# Fitting a minibinder to a Hint domain protein, step by step

How does a small protein grip a surface that mixes oily side chains, polar groups and exposed backbone? Covering the oily parts can pay, but any polar group buried along the way gives up water and needs a new partner. That problem arises on a Hedgehog/Intein (Hint) domain-containing protein from Roseobacteraceae, at a site made of helices and a glycine-bearing loop.

The target sequence, possibly one domain of the full protein: MLLSHETAFARFTAVTATMAPPAPGLPAGTMLETEAGWSPVEEIRPGTRVATIDGGFCQVIAAHAVPPAPAPLWRIPGGTLGTCSDLLLPEGHFLALNGPDCRHLFGLPTVLAPVAALAGFEGIHRLPARPLPAHSLRFAEEEVVWAQTGARILMPGEAPGRHFQRLDYGQTRALLMLRSGGNLAPDLAA

The starting binder, 64 residues with two helices: ELDAENLTAEEFLEEFREFDEEFRERNRRAGYDDPDYYDRPGYRRDYDYFYEKFGKAFFERRNR

Predicted starting complex, target first:
Amino acid sequence: MLLSHETAFARFTAVTATMAPPAPGLPAGTMLETEAGWSPVEEIRPGTRVATIDGGFCQVIAAHAVPPAPAPLWRIPGGTLGTCSDLLLPEGHFLALNGPDCRHLFGLPTVLAPVAALAGFEGIHRLPARPLPAHSLRFAEEEVVWAQTGARILMPGEAPGRHFQRLDYGQTRALLMLRSGGNLAPDLAA
Amino acid sequence: ELDAENLTAEEFLEEFREFDEEFRERNRRAGYDDPDYYDRPGYRRDYDYFYEKFGKAFFERRNR
Repeated sequence: MLLSHETAFARFTAVTATMAPPAPGLPAGTMLETEAGWSPVEEIRPGTRVATIDGGFCQVIAAHAVPPAPAPLWRIPGGTLGTCSDLLLPEGHFLALNGPDCRHLFGLPTVLAPVAALAGFEGIHRLPARPLPAHSLRFAEEEVVWAQTGARILMPGEAPGRHFQRLDYGQTRALLMLRSGGNLAPDLAA
Repeated sequence: ELDAENLTAEEFLEEFREFDEEFRERNRRAGYDDPDYYDRPGYRRDYDYFYEKFGKAFFERRNR
């Protein structure tokens, strides 16, 4: 007799993954730096070379429109995290953070923060879930790319390796608390 | 218990994790989802308390 919760859950999970939203994409209109200059994500094609935080350019292997599905949405106000204009990110994205506090807490120059863990920092806030046209890009290996001038966004790779340390929610909040000098309350003028 | 004035980064992160878990549990019992807790009055008060107790000394020592 097989009464495994994991067996039933695993089948449900597999079906859900088949019909679930794909990995998060970038909303149409998100500007990424390419070898030919800044380009909206919806215009990027396989073969396009996109600037990475490593100082080079990496070739996009796959680019797909993502079917619109409602998901929690985060607004990063322009002027925040080095951005020149508002950045909208669906739930599930990671942003790279850097600075002396990253080295002091984690021993690494750069770490990845889940976007939800940035809530309240410099006016970053949740918006009502809504479907947005979005585009998924994939590289040979995971990369961090530049968006909206100074935002650093993790993009997936086909290779299974991970190049960057991902923080969990609590680790991110600890970093932000130190960066903010204890004050994580949202600013009014987000 | 650990000396708040001499925490290593690893000890500081562990103290913060425990604090943050307790804070999130209180908010969950009060009916708030985790991403929404940043708008609640208790968020600022509780984080200010932790900063004054542990974070300030750690932050100032790091910046000397």

Every structure here is computed, and every change in binding reflects how a model rates that variant's interface, so nothing has been measured. Each step alters the baseline, meaning the best design so far. At the outset, the model cannot place the binder on the target with confidence.

## 1. p.Phe16Leu

What happens when leucine takes the place of a phenylalanine in the binder's first helix? The variant ranks lower. Leucine keeps the position oily while giving up the flat ring, but neither design docks convincingly, so no contact explains the drop. The baseline stays.

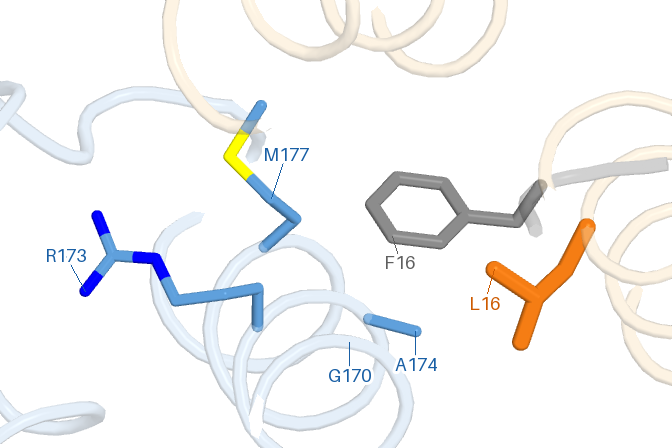
The binder's p.Phe16Leu, with the old side chain gray, the new one orange, and target residues including Arg173, Ala174 and Met177 blue. Dashes in these pictures mark polar contacts in a single prediction; only those that persist from model to model count as bonds in the text.

## 2. p.Arg62Gln

Does it matter if an arginine near the end of the second helix becomes glutamine? The replacement is predicted to be neutral. A positive charge goes and a polar side chain remains, with the binder's placement uncertain either way. Arg62 is retained.

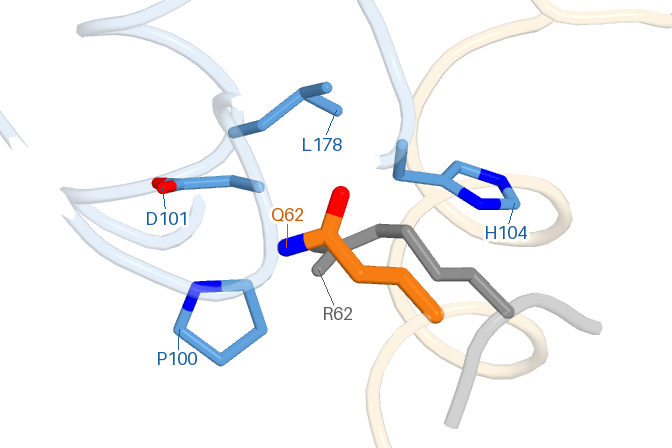
The p.Arg62Gln replacement, shown with target Asp101, His104 and Leu178.

## 3. p.Asp20Ser/p.Asp36Ser

Suppose two binder aspartates, one in the first helix and one in the connecting loop, become serines: which way does the prediction move? Computed binding goes down. Shedding these negative charges yields no reliable pose, and neither replacement can be singled out. Both are dropped.

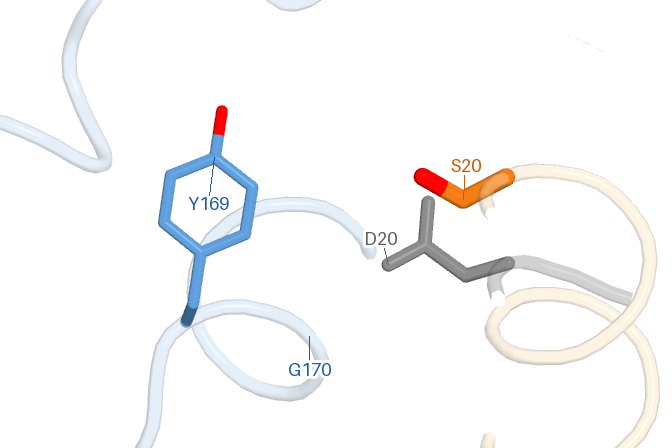
The p.Asp20Ser replacement, shown with target Tyr169 and Gly170.

## 4. p.Ala9Trp/p.Phe16Trp

What do two tryptophans do in the first helix? They make a poorer predicted binder. Large rings offer more surface to bury, provided there is room for them, but without a dependable pose the cause remains unknown. The starting design is still the baseline.

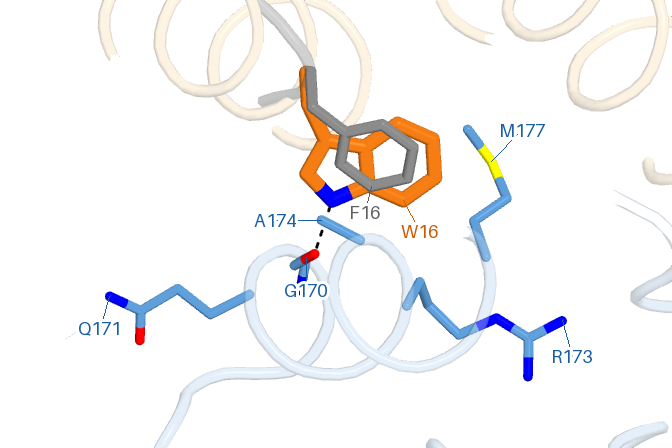
The p.Phe16Trp replacement, shown with target Gln171, Arg173, Ala174 and Met177.

## 5. p.Arg44Thr

How does the design respond to a short, uncharged threonine in place of an arginine early in the second helix? It ranks far higher, and Thr44 enters the baseline.

The binder now has a credible pose, although Thr44 itself makes no consistent contact with the target. The gain may therefore come from removing arginine, whose length or charge could hinder the approach to the target's loop.

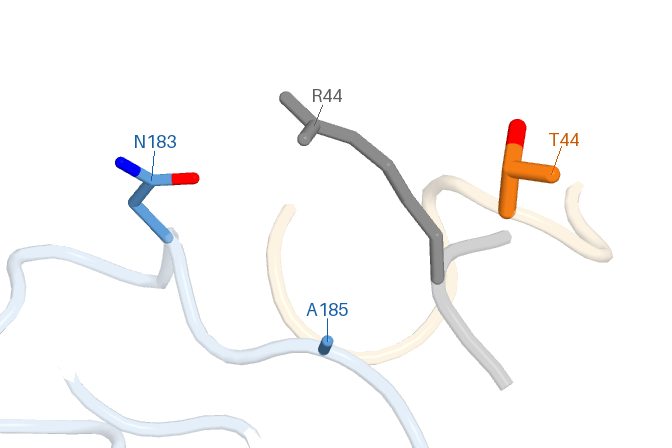
The p.Arg44Thr replacement, shown with target Asn183 and Ala185.

## 6. p.Phe59Leu

What follows from exchanging phenylalanine for leucine late in the second helix? Computed binding falls sharply. Binder Phe59 only grazes target Leu178, yet with leucine the model loses confidence in the whole pose. So light a contact does not explain so large a loss. The baseline keeps Phe59.

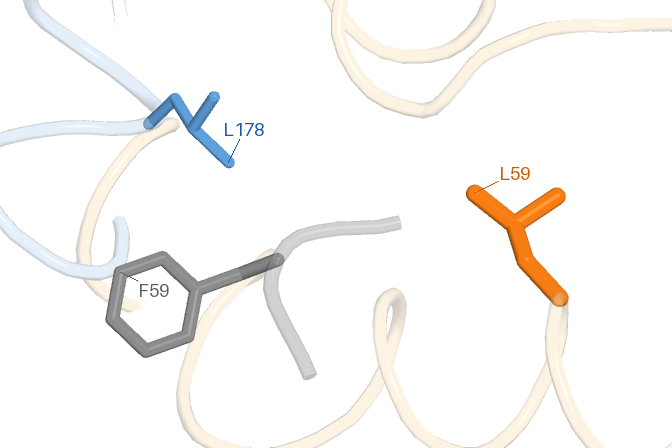
The p.Phe59Leu variant laid onto the earlier design's pose, with target Leu178.

## 7. p.Phe12Leu/p.Tyr47Asn

How does the binder fare with a smaller, nonaromatic side chain in each helix? The pair is predicted to be strongly deleterious. In the baseline, binder Phe12 rests against target Leu105 and Met177, while binder Tyr47 lies against Met177 and Leu184. The variant has no reliable pose. Losing cover over these oily residues is a plausible cause, though this step cannot divide the blame. Neither replacement is kept.

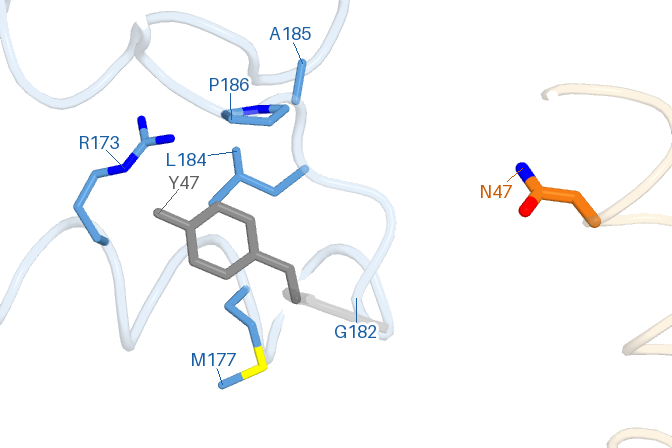
The p.Tyr47Asn replacement, with the variant laid onto the earlier design's pose beside target Met177, Leu184 and Pro186.

## 8. p.Tyr47His

And what if Tyr47 alone changes, this time to histidine? The result is a much poorer predicted binder. Tyrosine's contacts with target Met177 and Leu184 give way to an uncertain placement. Histidine is smaller and more polar, and may fit poorly here; simply having a ring appears insufficient. Tyr47 stays in the baseline.

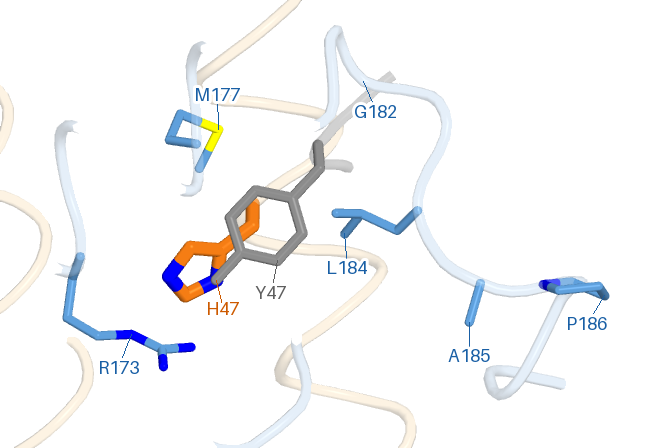
The p.Tyr47His replacement, shown with target Arg173, Met177 and Leu184.

## 9. p.Asp48Lys/p.Phe59Leu

What happens when a charge reversal in the second helix accompanies leucine at position 59? Computed binding goes up, and both replacements join the baseline.

Binder Asp48 only brushes the target's loop at Gly181, Gly182 and Asn183. Lys48 donates a hydrogen bond to the backbone of Gly181 and nestles against Gly182, with which it also forms a backbone-to-backbone hydrogen bond. This makes chemical sense, since exposed carbonyl oxygens suit lysine's ammonium group better than aspartate's carboxylate. Binder Leu59 now sits against target Leu178.

Because Leu59 alone is strongly deleterious in step 6, Lys48 is the likely source of the gain, whether directly or by making leucine tolerable.

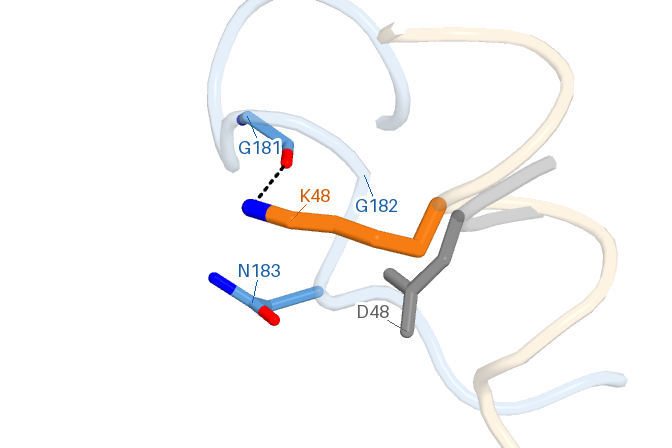
The p.Asp48Lys replacement, shown with target Gly181, Gly182 and Asn183.

## 10. p.Phe16Tyr/p.Tyr47Gln

What comes of adding a hydroxyl to the ring at position 16 while putting glutamine at 47? The combination is predicted to be beneficial and becomes the baseline.

Binder Tyr16 covers target Arg173, Ala174 and Met177, as phenylalanine does. Gln47 keeps tyrosine's contact with Leu184 but gives up Met177 and Gly182. Elsewhere, binder Arg40 settles against target Pro186 and binder Tyr43 gains a hydrogen bond to target Arg173, while binder Arg24 leaves target Tyr169.

The benefit may lie in this resettling, and neither replacement can claim it alone. Position 47 evidently does not always need a ring. Glutamine's flexible reach may serve where asparagine and histidine do not, although those are tried in a different background.

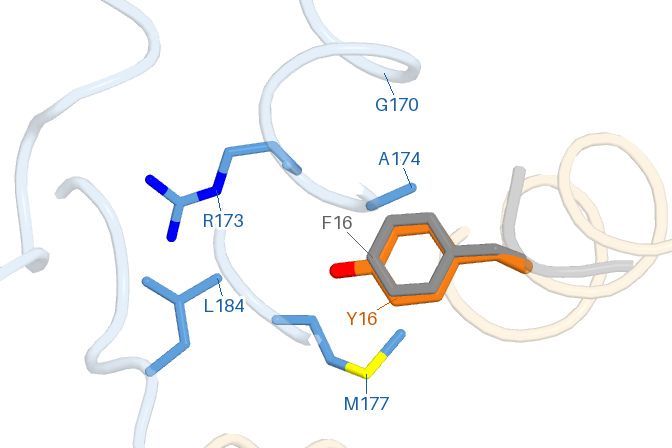
The p.Phe16Tyr replacement, shown with target Arg173, Ala174 and Met177.

## 11. p.Leu7Ile/p.Thr44Arg

Where does the design land with isoleucine in its opening loop and arginine back at 44? It ranks lower, so the baseline stands.

Neither side chain at binder position 7 engages the target consistently. Thr44 by now lightly touches target Gly182, Leu184, Ala185 and Pro186, whereas Arg44 grazes only Gly182. The backbone hydrogen bond between binder Lys48 and Gly182 disappears, and a new salt bridge from binder Arg17 to target Asp168 apparently does not compensate. Together with step 5, this suggests that arginine fits poorly beside the target's loop, though Ile7 may contribute.

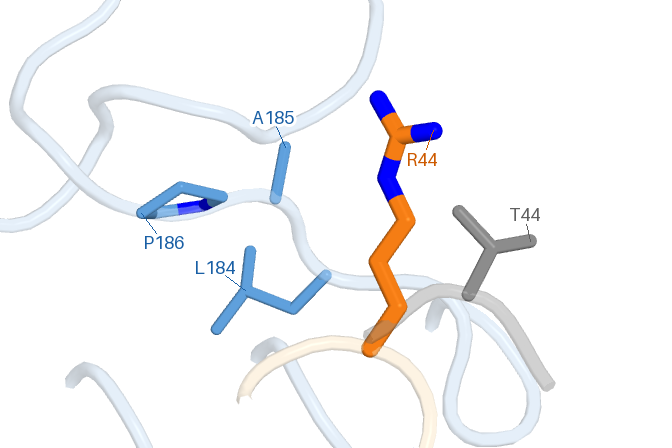
The p.Thr44Arg replacement, shown with target Leu184, Ala185 and Pro186.

## 12. p.Phe12Leu

What does leucine at position 12 do on its own? Computed binding goes down steeply. Binder Phe12 spans target Leu105, Met177 and Leu178, linking helical segments that are distant in sequence. Leu12 holds no lasting contact, and the binder adopts a different pose. The broad ring probably anchors this patch in a way that leucine cannot, and it stays.

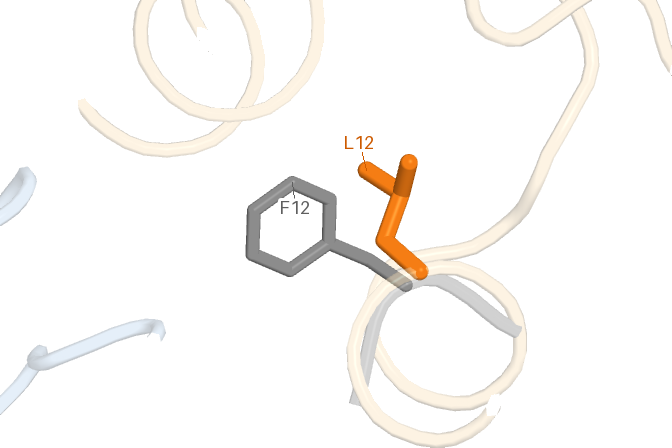
The p.Phe12Leu replacement, with the old binder laid onto the new pose and no target residue close enough to draw.

## 13. p.Tyr38Ile/p.Tyr51Glu

How do isoleucine in the connecting loop and glutamate in the second helix compare with the tyrosines they replace? The variant ranks far lower and is set aside.

Binder Tyr38 lies against target Pro186 and Leu188, and binder Tyr51 covers Met177, Leu178, Gly181 and Gly182. After the replacements, no trustworthy pose remains. Flat rings sit well against proline and glycine, whereas glutamate would bring a charge to oily side chains and backbone oxygens. Either replacement, or both, could be responsible.

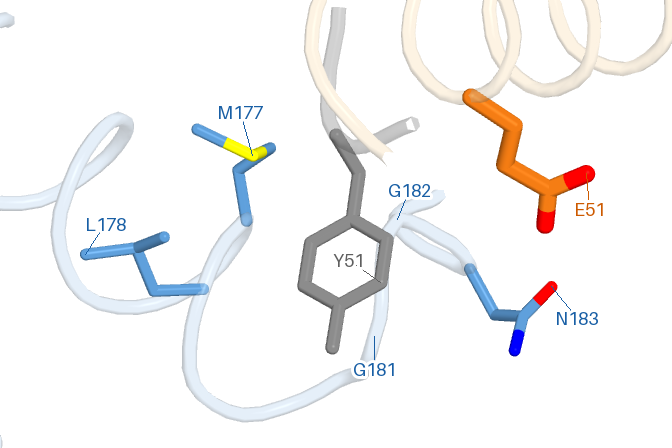
The p.Tyr51Glu replacement, with the variant laid onto the earlier design's pose beside target Met177, Leu178, Gly181 and Gly182.

## 14. p.Arg24Pro/p.Arg40Val

What if two arginines become proline in the first helix and valine in the second? The pair is predicted to be deleterious, leaving the baseline unchanged.

Binder position 24 has no stable target contact in either form, and Val40 touches target Pro186 as arginine does. The differences lie elsewhere. Binder Arg17 gains a salt bridge to target Asp168, and binder Gln47 reaches Met177 and Gly182. However, binder Tyr43 loses its hydrogen bond to Arg173, and binder Lys48 its backbone bond to Gly182. Proline may distort the helix and shift the fit, but its effect cannot be separated from valine's.

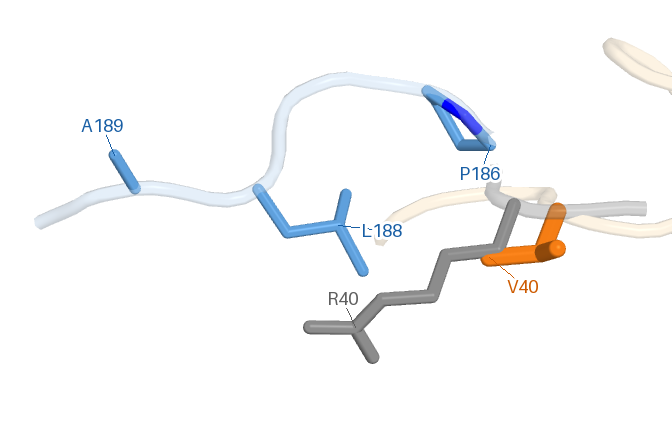
The p.Arg40Val replacement, shown with target Pro186, Leu188 and Ala189.

## 15. p.Phe50Gly/p.Asn63Asp

What is the effect of glycine midway along the second helix and aspartate near its end? This is a far poorer predicted binder, and neither replacement is kept.

Binder Phe50 leans on target Met177, and binder Asn63 hydrogen-bonds to target His104. The variant cannot be docked with confidence. Glycine removes the ring and tends to loosen helices, while aspartate lacks asparagine's side-chain hydrogen donor. Their separate costs are unknown.

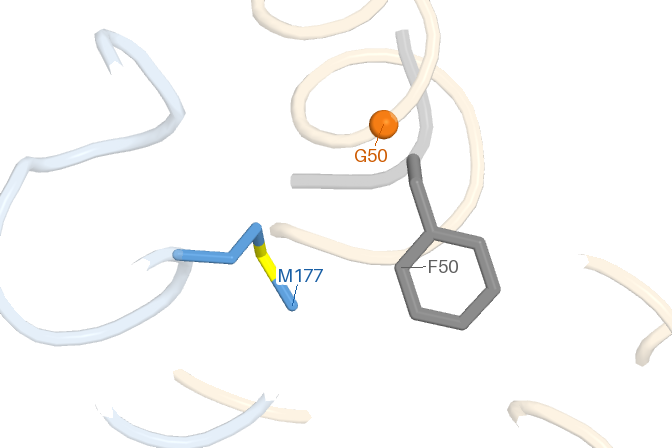
The p.Phe50Gly replacement, with the variant laid onto the earlier design's pose beside target Met177.

## What this target wants

The best design comes from step 10 and carries p.Phe16Tyr/p.Arg44Thr/p.Tyr47Gln/p.Asp48Lys/p.Phe59Leu. It ranks far above the start, and its predicted interface is confident.

Its sequence: ELDAENLTAEEFLEEYREFDEEFRERNRRAGYDDPDYYDRPGYTRDQKYFYEKFGKAFLERRNR

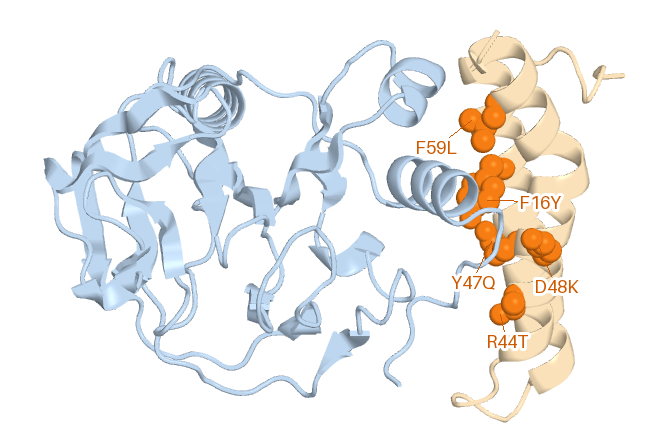
The whole final complex, with the target pale blue, the binder pale orange, and side chains that differ from the start as orange spheres.

The predictions favor aromatic cover over the target's oily patch at Leu105, Met177 and Leu178. Binder Phe12 has the clearest individual support, with Tyr16, Phe50, Tyr51 and Phe58 completing the cover. Binder Ala9, Leu13 and Leu59 add aliphatic contacts, while Arg62 and Asn63 meet target His104.

Along the target's loop, the models favor a small, uncharged side chain at binder position 44 and lysine at 48, where it can bond to exposed backbone. Binder Gln47 meets Leu184, Tyr38 and Arg40 rest against Pro186, and Tyr43 adds a hydrogen bond to Arg173 in the neighboring helix.

The predictions argue against leucine at binder position 12, arginine at 44 and histidine at 47. From paired replacements, they also caution against stripping the rings at 38, 50 and 51 or putting proline or glycine inside a helix. Leucine at 59 is favored only in the company of Lys48, so a replacement is best judged in the design that will carry it.